An exposed β-strand poses a particular chemical problem for a binder. Its backbone offers hydrogen bonds to almost any strand that can lie alongside it, so recognition must come from the side chains, which here formed a mixture of nonpolar and charged groups. The target was a phosphoesterase from Thermosyntropha, and the binder was a 73-residue miniprotein. All structures and binding effects described here were computed, and experiments might show otherwise.

Target sequence: MEKDLKYKKIAVLGDTHHNTERLVSALKGQGVEYFLFTGDYYDDAVRLSRELKVGFTGVLGNCDLLSGQTGASLEECINIYGKKVYLLHGHQYRVKEGLNLLYYRALEVEADVVIFGHTHIPFCDRIDDVFFLNPGSPSKPRKGNKGTYMVIDGERERFNVRLFEL

Starting binder sequence: MLKIRGVEIPESLGPTARVYELEVPGQTLVFIDAPLPGPDEAEKKREARRIARELQAAFDEIDPNIRVRIRLV

Predicted starting complex, target first:
């Protein structure tokens, strides 16, 4: 079932790994109306949603599965500003080793935008006709890097993604 | 009229051109999907490249970290 989001400002985050403290303050300052969550840990998204009083669409990550979480999907397809967005954690397609498998999946589902996590490394680029977005991790970035998240805003003719550091 | 950082995006790129901005620290990628009118694909490609060079020159004066690309749709 396809979900059509009409919010003008949507956060993208994941790989929170039981720590959302700095993220709450940052997201309140952004004025976001909704967020997308790439997994690890889904309970963090539930908690964050309650604190911000905004809804979200989230998926399970590999750590969620290992902890026995079964209350959400492994992947979601969403429409944002007339674009098909494919949301997943990415462990299913070995994204730590490269994007080749995920790229083929993106073509299979006819995605315009793929949003994934798992690597804890922000990524923001277009490969052929598909945009690939990874918000990184707000709490567990790779050593030497700052925590990160993304905000999407736009309208029908404009799709803006901005990566923020914590 | 669409503007990115004060630079006008030419309406000649098409009435339904779409702009994607990917902003990260130290780099901004601007992608434009342009439905340039007309039947001559070679002419449209040349025009898109010319406009991309002009936009890139304008962005270079404002912020050298901005890169622009135009795709015909």
């Amino acid at each position: 079932m396809e979900k059509d989001l009409k919010y003008k400002k949507i956060a993208v985050l994941g790989d929170t790994h039981h720590n959302t403290e700095r993220l709450v303050s940052a997201l309140k300052g952004q004025g976001v109306e909704y967020f997308l969550f790439t997994g690890d840990y889904y309970d963090d998204a539930v908690r964050l949603s309650r604190e911000l009083k905004v809804g979200f669409t989230g998926v399970l990550g590999n750590c969620d599965l290992l902890s026995g979480q079964t209350g959400a999907s492994l992947e979601e397809c969403i429409n944002i500003y007339g674009k098909k967005v494919y949301l997943l954690h990415g462990h299913q397609y070995r994204v730590k080793e490269g994007l080749n498998l995920l790229y083929y999946r993106a073509l299979e589902v006819e995605a315009d935008v793929v949003i994934f996590g798992h690597t804890h490394i922000p990524f923001c680029d277009r490969i052929d006709d598909v945009f690939f977005l990874n918000p990184g991790s707000p709490s567990k970035p790779r050593k030497g890097n700052k925590g990160t998240y993304m905000v999407i805003d736009g309208e029908r003719e404009r799709f803006n993604v901005r990566l923020f550091e914590l | 009229m669409l503007k990115i950082r004060g630079v006008e995006i030419p309406e000649s790129l098409g009435p339904t051109a779409r702009v994607y901005e990917l902003e990260v620290p130290g780099q901004t990628l601007v992608f434009i999907d342009a439905p340039l009118p007309g039947p001559d694909e070679a002419e449209k490609k040349r025009e898109a490249r010319r406009i991309a060079r002009e936009l890139q020159a304008a962005f270079d004066e404002i912020d050298p970290n901005i890169r622009v690309r135009i795709r015909l749709v």

In the starting model, the binder's first strand paired with the target's backbone from Glu157 to Leu163, through Val19, Glu21 and Glu23. The intervening binder residues, Tyr20 and Leu22, together with Val24, lay against a largely nonpolar target surface that included Cys124, Phe131, Phe159, Val161 and Leu163. The binder's second and third strands reached toward target Arg126 and Asp129. Each design was made from, and compared with, the best one so far, called the reference.

For the first design, Ala17→Asn with Glu23→Arg, the interface was predicted to bind far worse. Binder Ala17 had only grazed target Glu157, but Glu23 had formed a salt bridge with target Arg162. The variant could not be placed reliably on the target. Replacing an attraction with a pair of positive charges was a plausible cause.

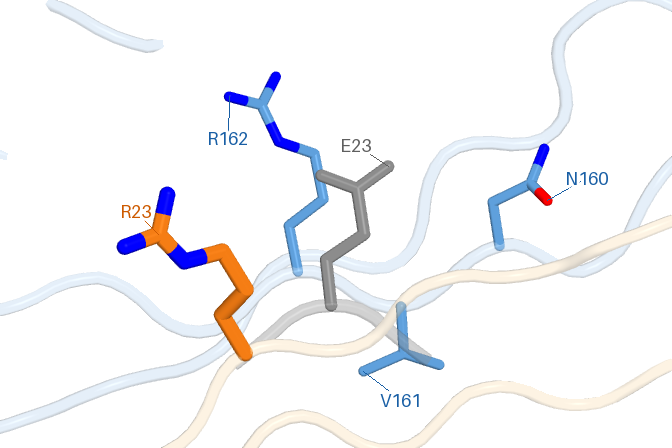
Glu23→Arg near target Asn160, Val161 and Arg162, with the old side chain in gray, the new one in orange and target residues in blue. These views use one predicted model apiece and draw its polar contacts as dashes; the description keeps to bonds found in a majority of the models.

Introducing Lys3→Arg and Leu22→Arg greatly lowered the predicted affinity. Binder Lys3 had hydrogen-bonded through the backbone to target Arg158, while Leu22 had nestled among target Cys124, Asp125, Phe131 and Val161. No dependable arrangement emerged, perhaps because a charged group is costly to bury in such mostly nonpolar surroundings.

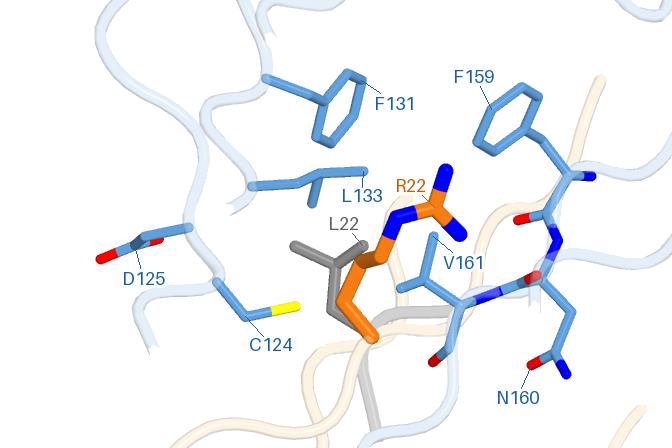
Leu22→Arg, overlaid on the earlier pose, with target Cys124, Phe131 and Val161.

Carrying Arg18→Phe and Glu21→Leu, the binder formed a much stronger modeled interaction than the reference did. Binder Arg18 had sat near the like charge of target Lys83, whereas phenylalanine rested against Lys83 and the stretch from Arg156 to Phe159. Leu21 kept the backbone bonds to target Phe159 and Val161 and the contact with Asn160. The contacts suggested that position 18 had exchanged repulsion for packing, although neither substitution was tested alone. This design became the reference.

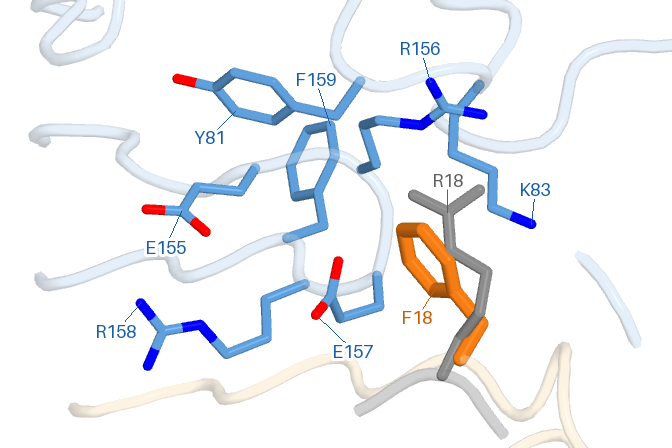
Arg18→Phe beside target Lys83 and Arg156 through Phe159.

When Glu23→Asn and Pro25→Asn were modeled, the complex was severely destabilized. Neutral asparagine could not reproduce the salt bridge to target Arg162, and the binder also gave up the proline ring that had leaned on target Leu163 and Glu165. The variant's position was left uncertain, so its new contacts could not be read.

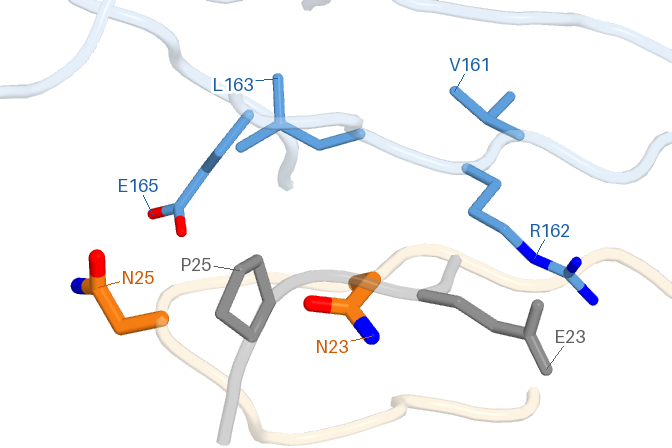
Glu23→Asn and Pro25→Asn, overlaid on the earlier pose, with target Arg162, Leu163 and Glu165.

With Leu21→Glu and Leu22→Val, the binder's predicted grip loosened. The restored Glu21 kept its backbone pairing and made a salt bridge with target Arg158. The shorter Val22, however, touched target Cys124 and Phe131 without reaching Val161. Binder Val24 also lost touch with Cys124, and binder Arg71 stopped packing against Asp129. The new ion pair apparently did not compensate for the poorer fit.

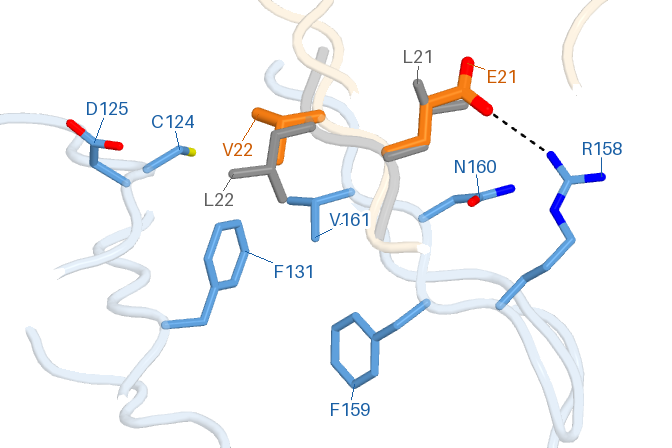
Leu21→Glu and Leu22→Val with target Cys124, Phe131, Arg158 and Val161.

According to the model, Ile4→Ser with Arg71→Lys likely diminished binding. Binder Ile4 had merely brushed target Arg158, and serine made no lasting contact. On the third strand, Lys71 preserved the salt bridge to target Asp129 and remained near the positive Arg126, but lacked arginine's packing against Asp129. Binder Met1 gained a contact with target Asn160. Conserving charge was not sufficient in this pair, though either substitution could have been responsible.

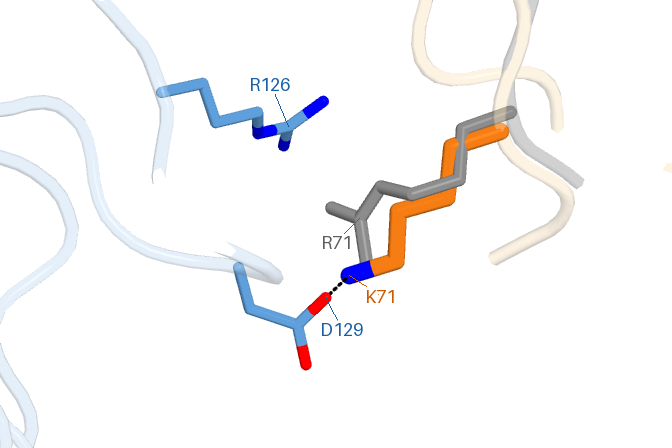
Arg71→Lys near target Arg126 and Asp129.

For the Glu23→Ser, Pro25→Ile variant, the computed interface bound far worse. Binder Ser23 retained the backbone bonds to target Val161 and Leu163 and still touched Arg162, but the salt bridge was gone. Ile25 contacted target Leu163 and no longer Glu165. Because the backbone pairing survived, the result pointed to the side chains at this end of the strand.

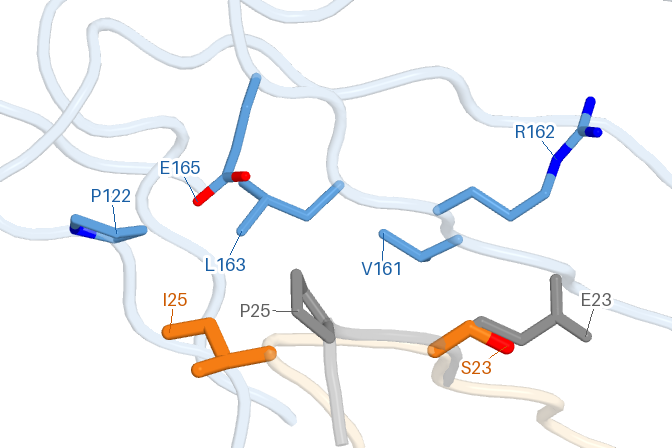
Glu23→Ser and Pro25→Ile with target Arg162, Leu163 and Glu165.

Introducing Tyr20→Glu and Leu22→Lys sharply reduced the expected affinity. Binder Tyr20 had covered target Lys83, Phe131 and Phe159, next to the surface occupied by Leu22. The model found no convincing complex, probably because two charged side chains now faced a patch that offered little to replace their surrounding water.

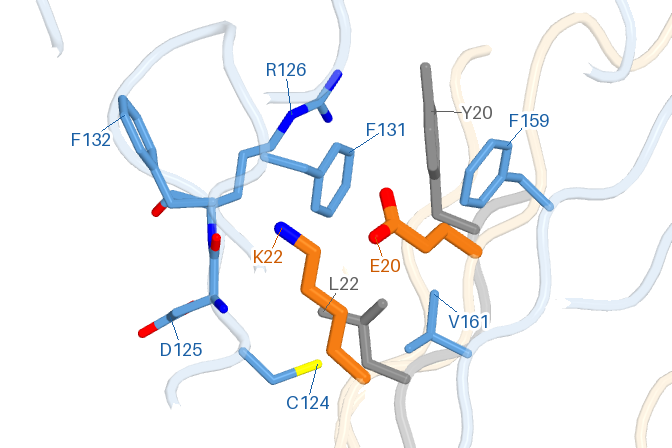
Tyr20→Glu and Leu22→Lys, overlaid on the earlier pose, with target Phe131, Phe159 and Val161.

Carrying Thr16→Gly and Phe31→Tyr, the binder was predicted to interact more strongly than the reference. Neither residue at position 16 made steady contact with the target. On the second strand, Tyr31 kept the ring's contacts with target Arg126 and Phe131 and added a hydrogen bond to Asp125, while binder Arg71 lost its packing against Asp129. The added hydroxyl offered the simplest explanation, although glycine might have eased the loop's conformation. Both substitutions entered the new reference.

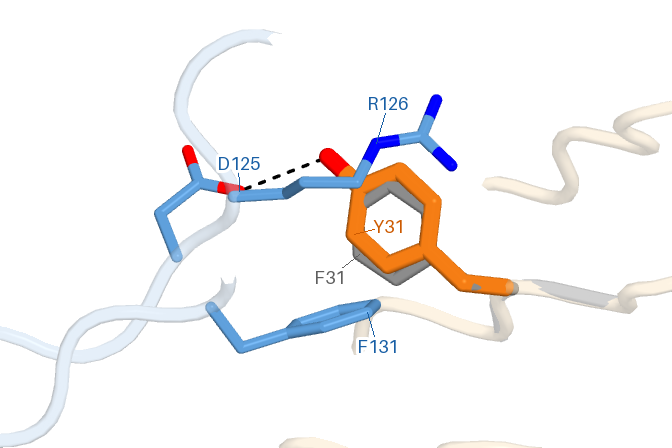
Phe31→Tyr with target Asp125, Arg126 and Phe131.

When Phe18→Arg and Arg71→Glu were modeled, the complex was greatly destabilized. The first substitution returned a positive charge to the position near target Lys83. The second put a negative charge where binder Arg71 had formed a salt bridge with target Asp129 and a hydrogen bond to its backbone. No trustworthy placement resulted, and repulsion at both sites was a reasonable inference.

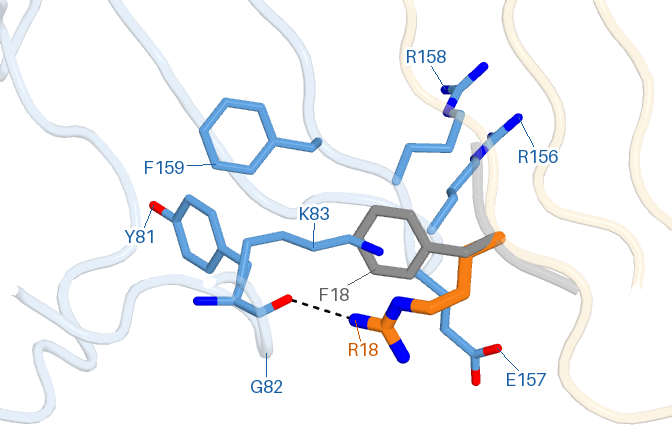
Phe18→Arg near target Lys83, Arg156 and Phe159.

With Leu2→Met and Ile4→Gln, the computed grip on the target slackened. Binder Leu2 had lightly touched target Glu157 and Arg158, and Ile4 only Arg158; neither replacement held a contact. Binder Phe18 also lost its contact with target Arg156. These small changes did not clearly explain the result.

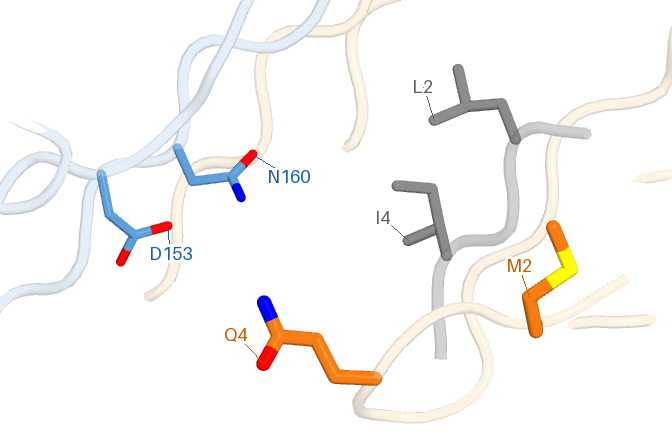
Leu2→Met and Ile4→Gln, with the old binder overlaid on the new pose, near target Asp153 and Asn160.

In the model, Tyr31→Thr with Asp33→Pro likely diminished binding by a large margin. Threonine removed the ring that had spanned target Arg126 and Phe131. Binder Asp33, initially paired with Arg126, only grazed target Lys83 in this reference, but proline lacks a backbone NH and could have distorted the second strand. The binding geometry remained unresolved.

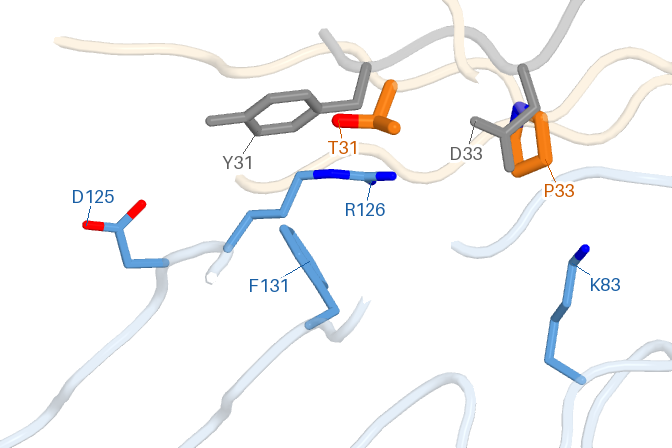
Tyr31→Thr and Asp33→Pro with target Lys83, Asp125, Arg126 and Phe131.

For the Ala17→Leu, Val19→Thr variant, the interface was expected to bind worse. Binder Leu17, like alanine, scarcely reached target Glu157. Thr19 kept the backbone pairing with Glu157 and Phe159 and added a hydrogen bond to the Glu157 backbone, while binder Arg71 regained its packing against Asp129. The contacts therefore did not account for the decline.

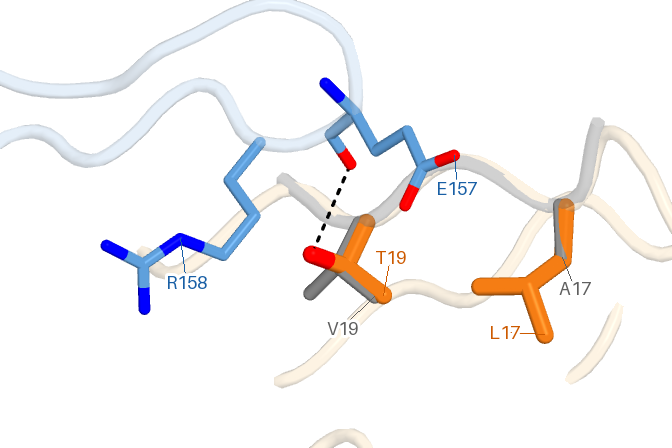
Val19→Thr and Ala17→Leu beside target Glu157 and Arg158.

Introducing Ala17→Arg and Tyr20→Arg lowered the predicted affinity drastically, and the model could not settle on a complex. Binder position 17 had been peripheral. At position 20, however, a positive charge replaced the ring that had lain against target Phe131, Phe159 and the likewise positive Lys83, which was presumably unfavorable.

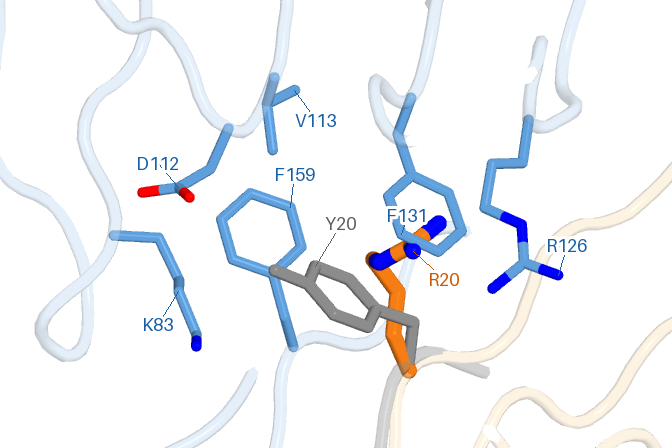
Tyr20→Arg, overlaid on the earlier pose, with target Lys83, Phe131 and Phe159.

Carrying Phe18→Leu and Leu22→Tyr, the binder formed a far weaker computed interaction than the reference, with no well-defined pose. Leucine offered less flat surface to target Lys83 and Arg156 through Phe159, while tyrosine may have been too bulky between target Cys124, Phe131 and Val161. Shape appeared to matter as well as hydrophobicity.

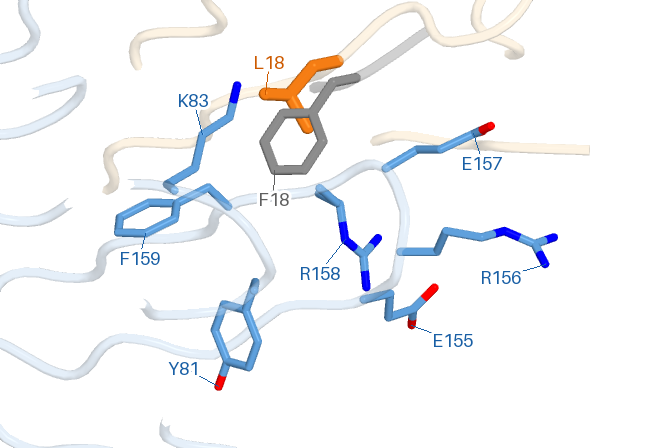
Phe18→Leu beside target Lys83, Arg156 and Phe159.

When Tyr20→Val and Glu23→Trp were modeled, the complex was strongly destabilized and its geometry became uncertain. Valine was probably too short to cover target Phe131 and Phe159 as the binder's tyrosine had. Tryptophan can stack against arginine, but could not supply the negative charge that had paired with target Arg162.

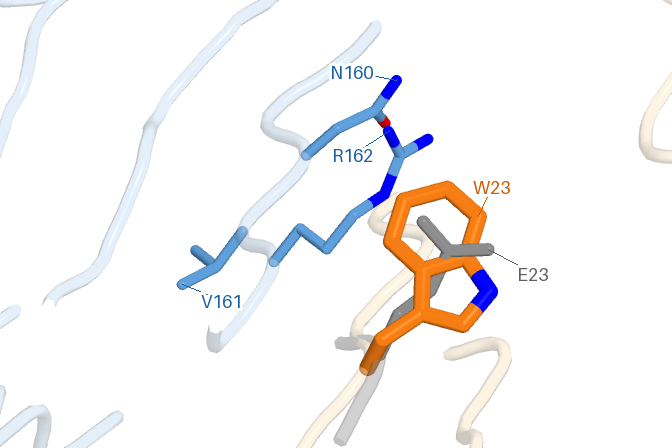
Glu23→Trp, overlaid on the earlier pose, with target Asn160, Val161 and Arg162.

With Ile4→Arg and Tyr31→Gly, the predicted grip loosened greatly. Binder Arg4 approached the like charge of target Arg162, while Gly31 lost the hydrogen bond to Asp125 and hardly met Arg126 or Phe131. The binder shifted, separating its Phe18 from target Arg156 and its Leu22 from Asp125, and breaking the backbone bond between Val19 and target Glu157. The tyrosine may have helped to hold the neighboring strand in place.

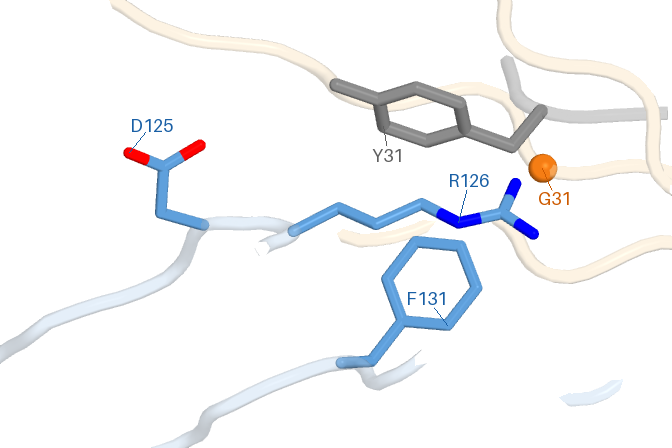
Tyr31→Gly with target Asp125, Arg126 and Phe131.

The model indicated that Tyr20→Phe with Leu29→Ile likely weakened binding. Binder Phe20 kept target Phe131 and Phe159 but exchanged Lys83 for Val161, and Ile29 lost leucine's contact with Asp125. Binder Leu22 also drew away from Asp125 and Phe131, although Arg71 regained packing against Asp129. Even these conservative substitutions seemed to disturb the shared fit.

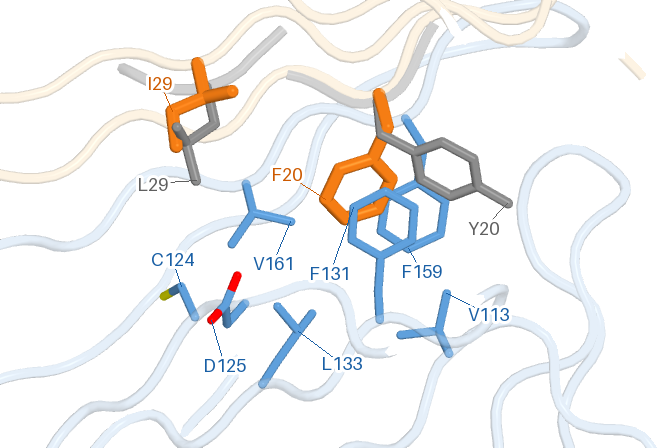
Tyr20→Phe and Leu29→Ile with target Asp125, Phe131, Phe159 and Val161.

For the Leu29→Asn, Tyr31→Thr variant, the predicted interface bound far worse. Binder Asn29 had no persistent target contact, and Thr31 only skimmed Arg126. The second strand thus lost its hold on target Asp125 and Phe131, probably because threonine's hydroxyl could not reach as far as tyrosine's and no ring remained.

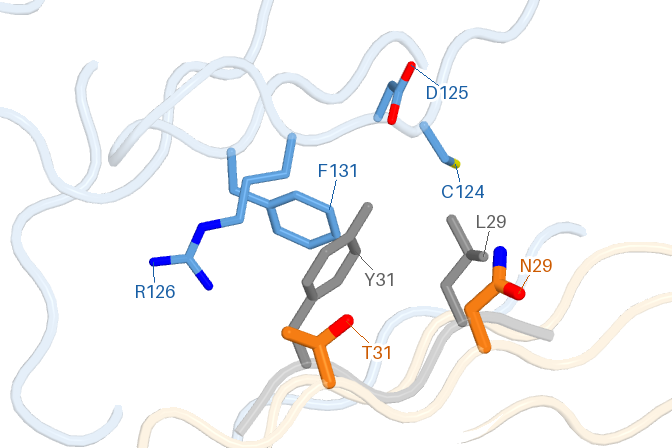
Leu29→Asn and Tyr31→Thr with target Asp125, Arg126 and Phe131.

The best design overall combined Thr16→Gly, Arg18→Phe, Glu21→Leu and Phe31→Tyr. It was predicted to bind far better than the starting binder, through a confidently modeled interface.

Final binder sequence: MLKIRGVEIPESLGPGAFVYLLEVPGQTLVYIDAPLPGPDEAEKKREARRIARELQAAFDEIDPNIRVRIRLV

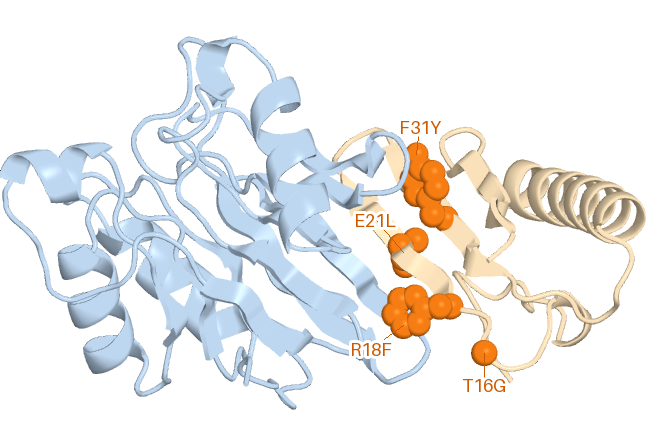
The final complex, with the target in pale blue, the binder in pale orange and side chains that differ from the start as orange spheres.

For this target, the predictions favored a binder strand whose backbone at positions 19, 21 and 23 paired with target Glu157 through Leu163, supported by closely fitted side chains. They favored phenylalanine at 18 beside target Lys83, tyrosine at 20 over Phe131 and Phe159, leucine at 22 between Cys124 and Val161, and Val24 and Pro25 against Leu163. On the second strand, Leu29 and Tyr31 met target Asp125, with the tyrosine supplying both a ring and a hydrogen bond. The preferred charges were Glu23 opposite target Arg162 and Arg71 opposite Asp129.

Because substitutions were made in pairs, these individual preferences remained inferences. The predictions argued against placing charges at binder positions 20 and 22, changing the size of Leu22, removing the rings at 18, 20 or 31, or giving up the acid at 23. An added hydrogen bond or salt bridge did not by itself ensure better predicted binding.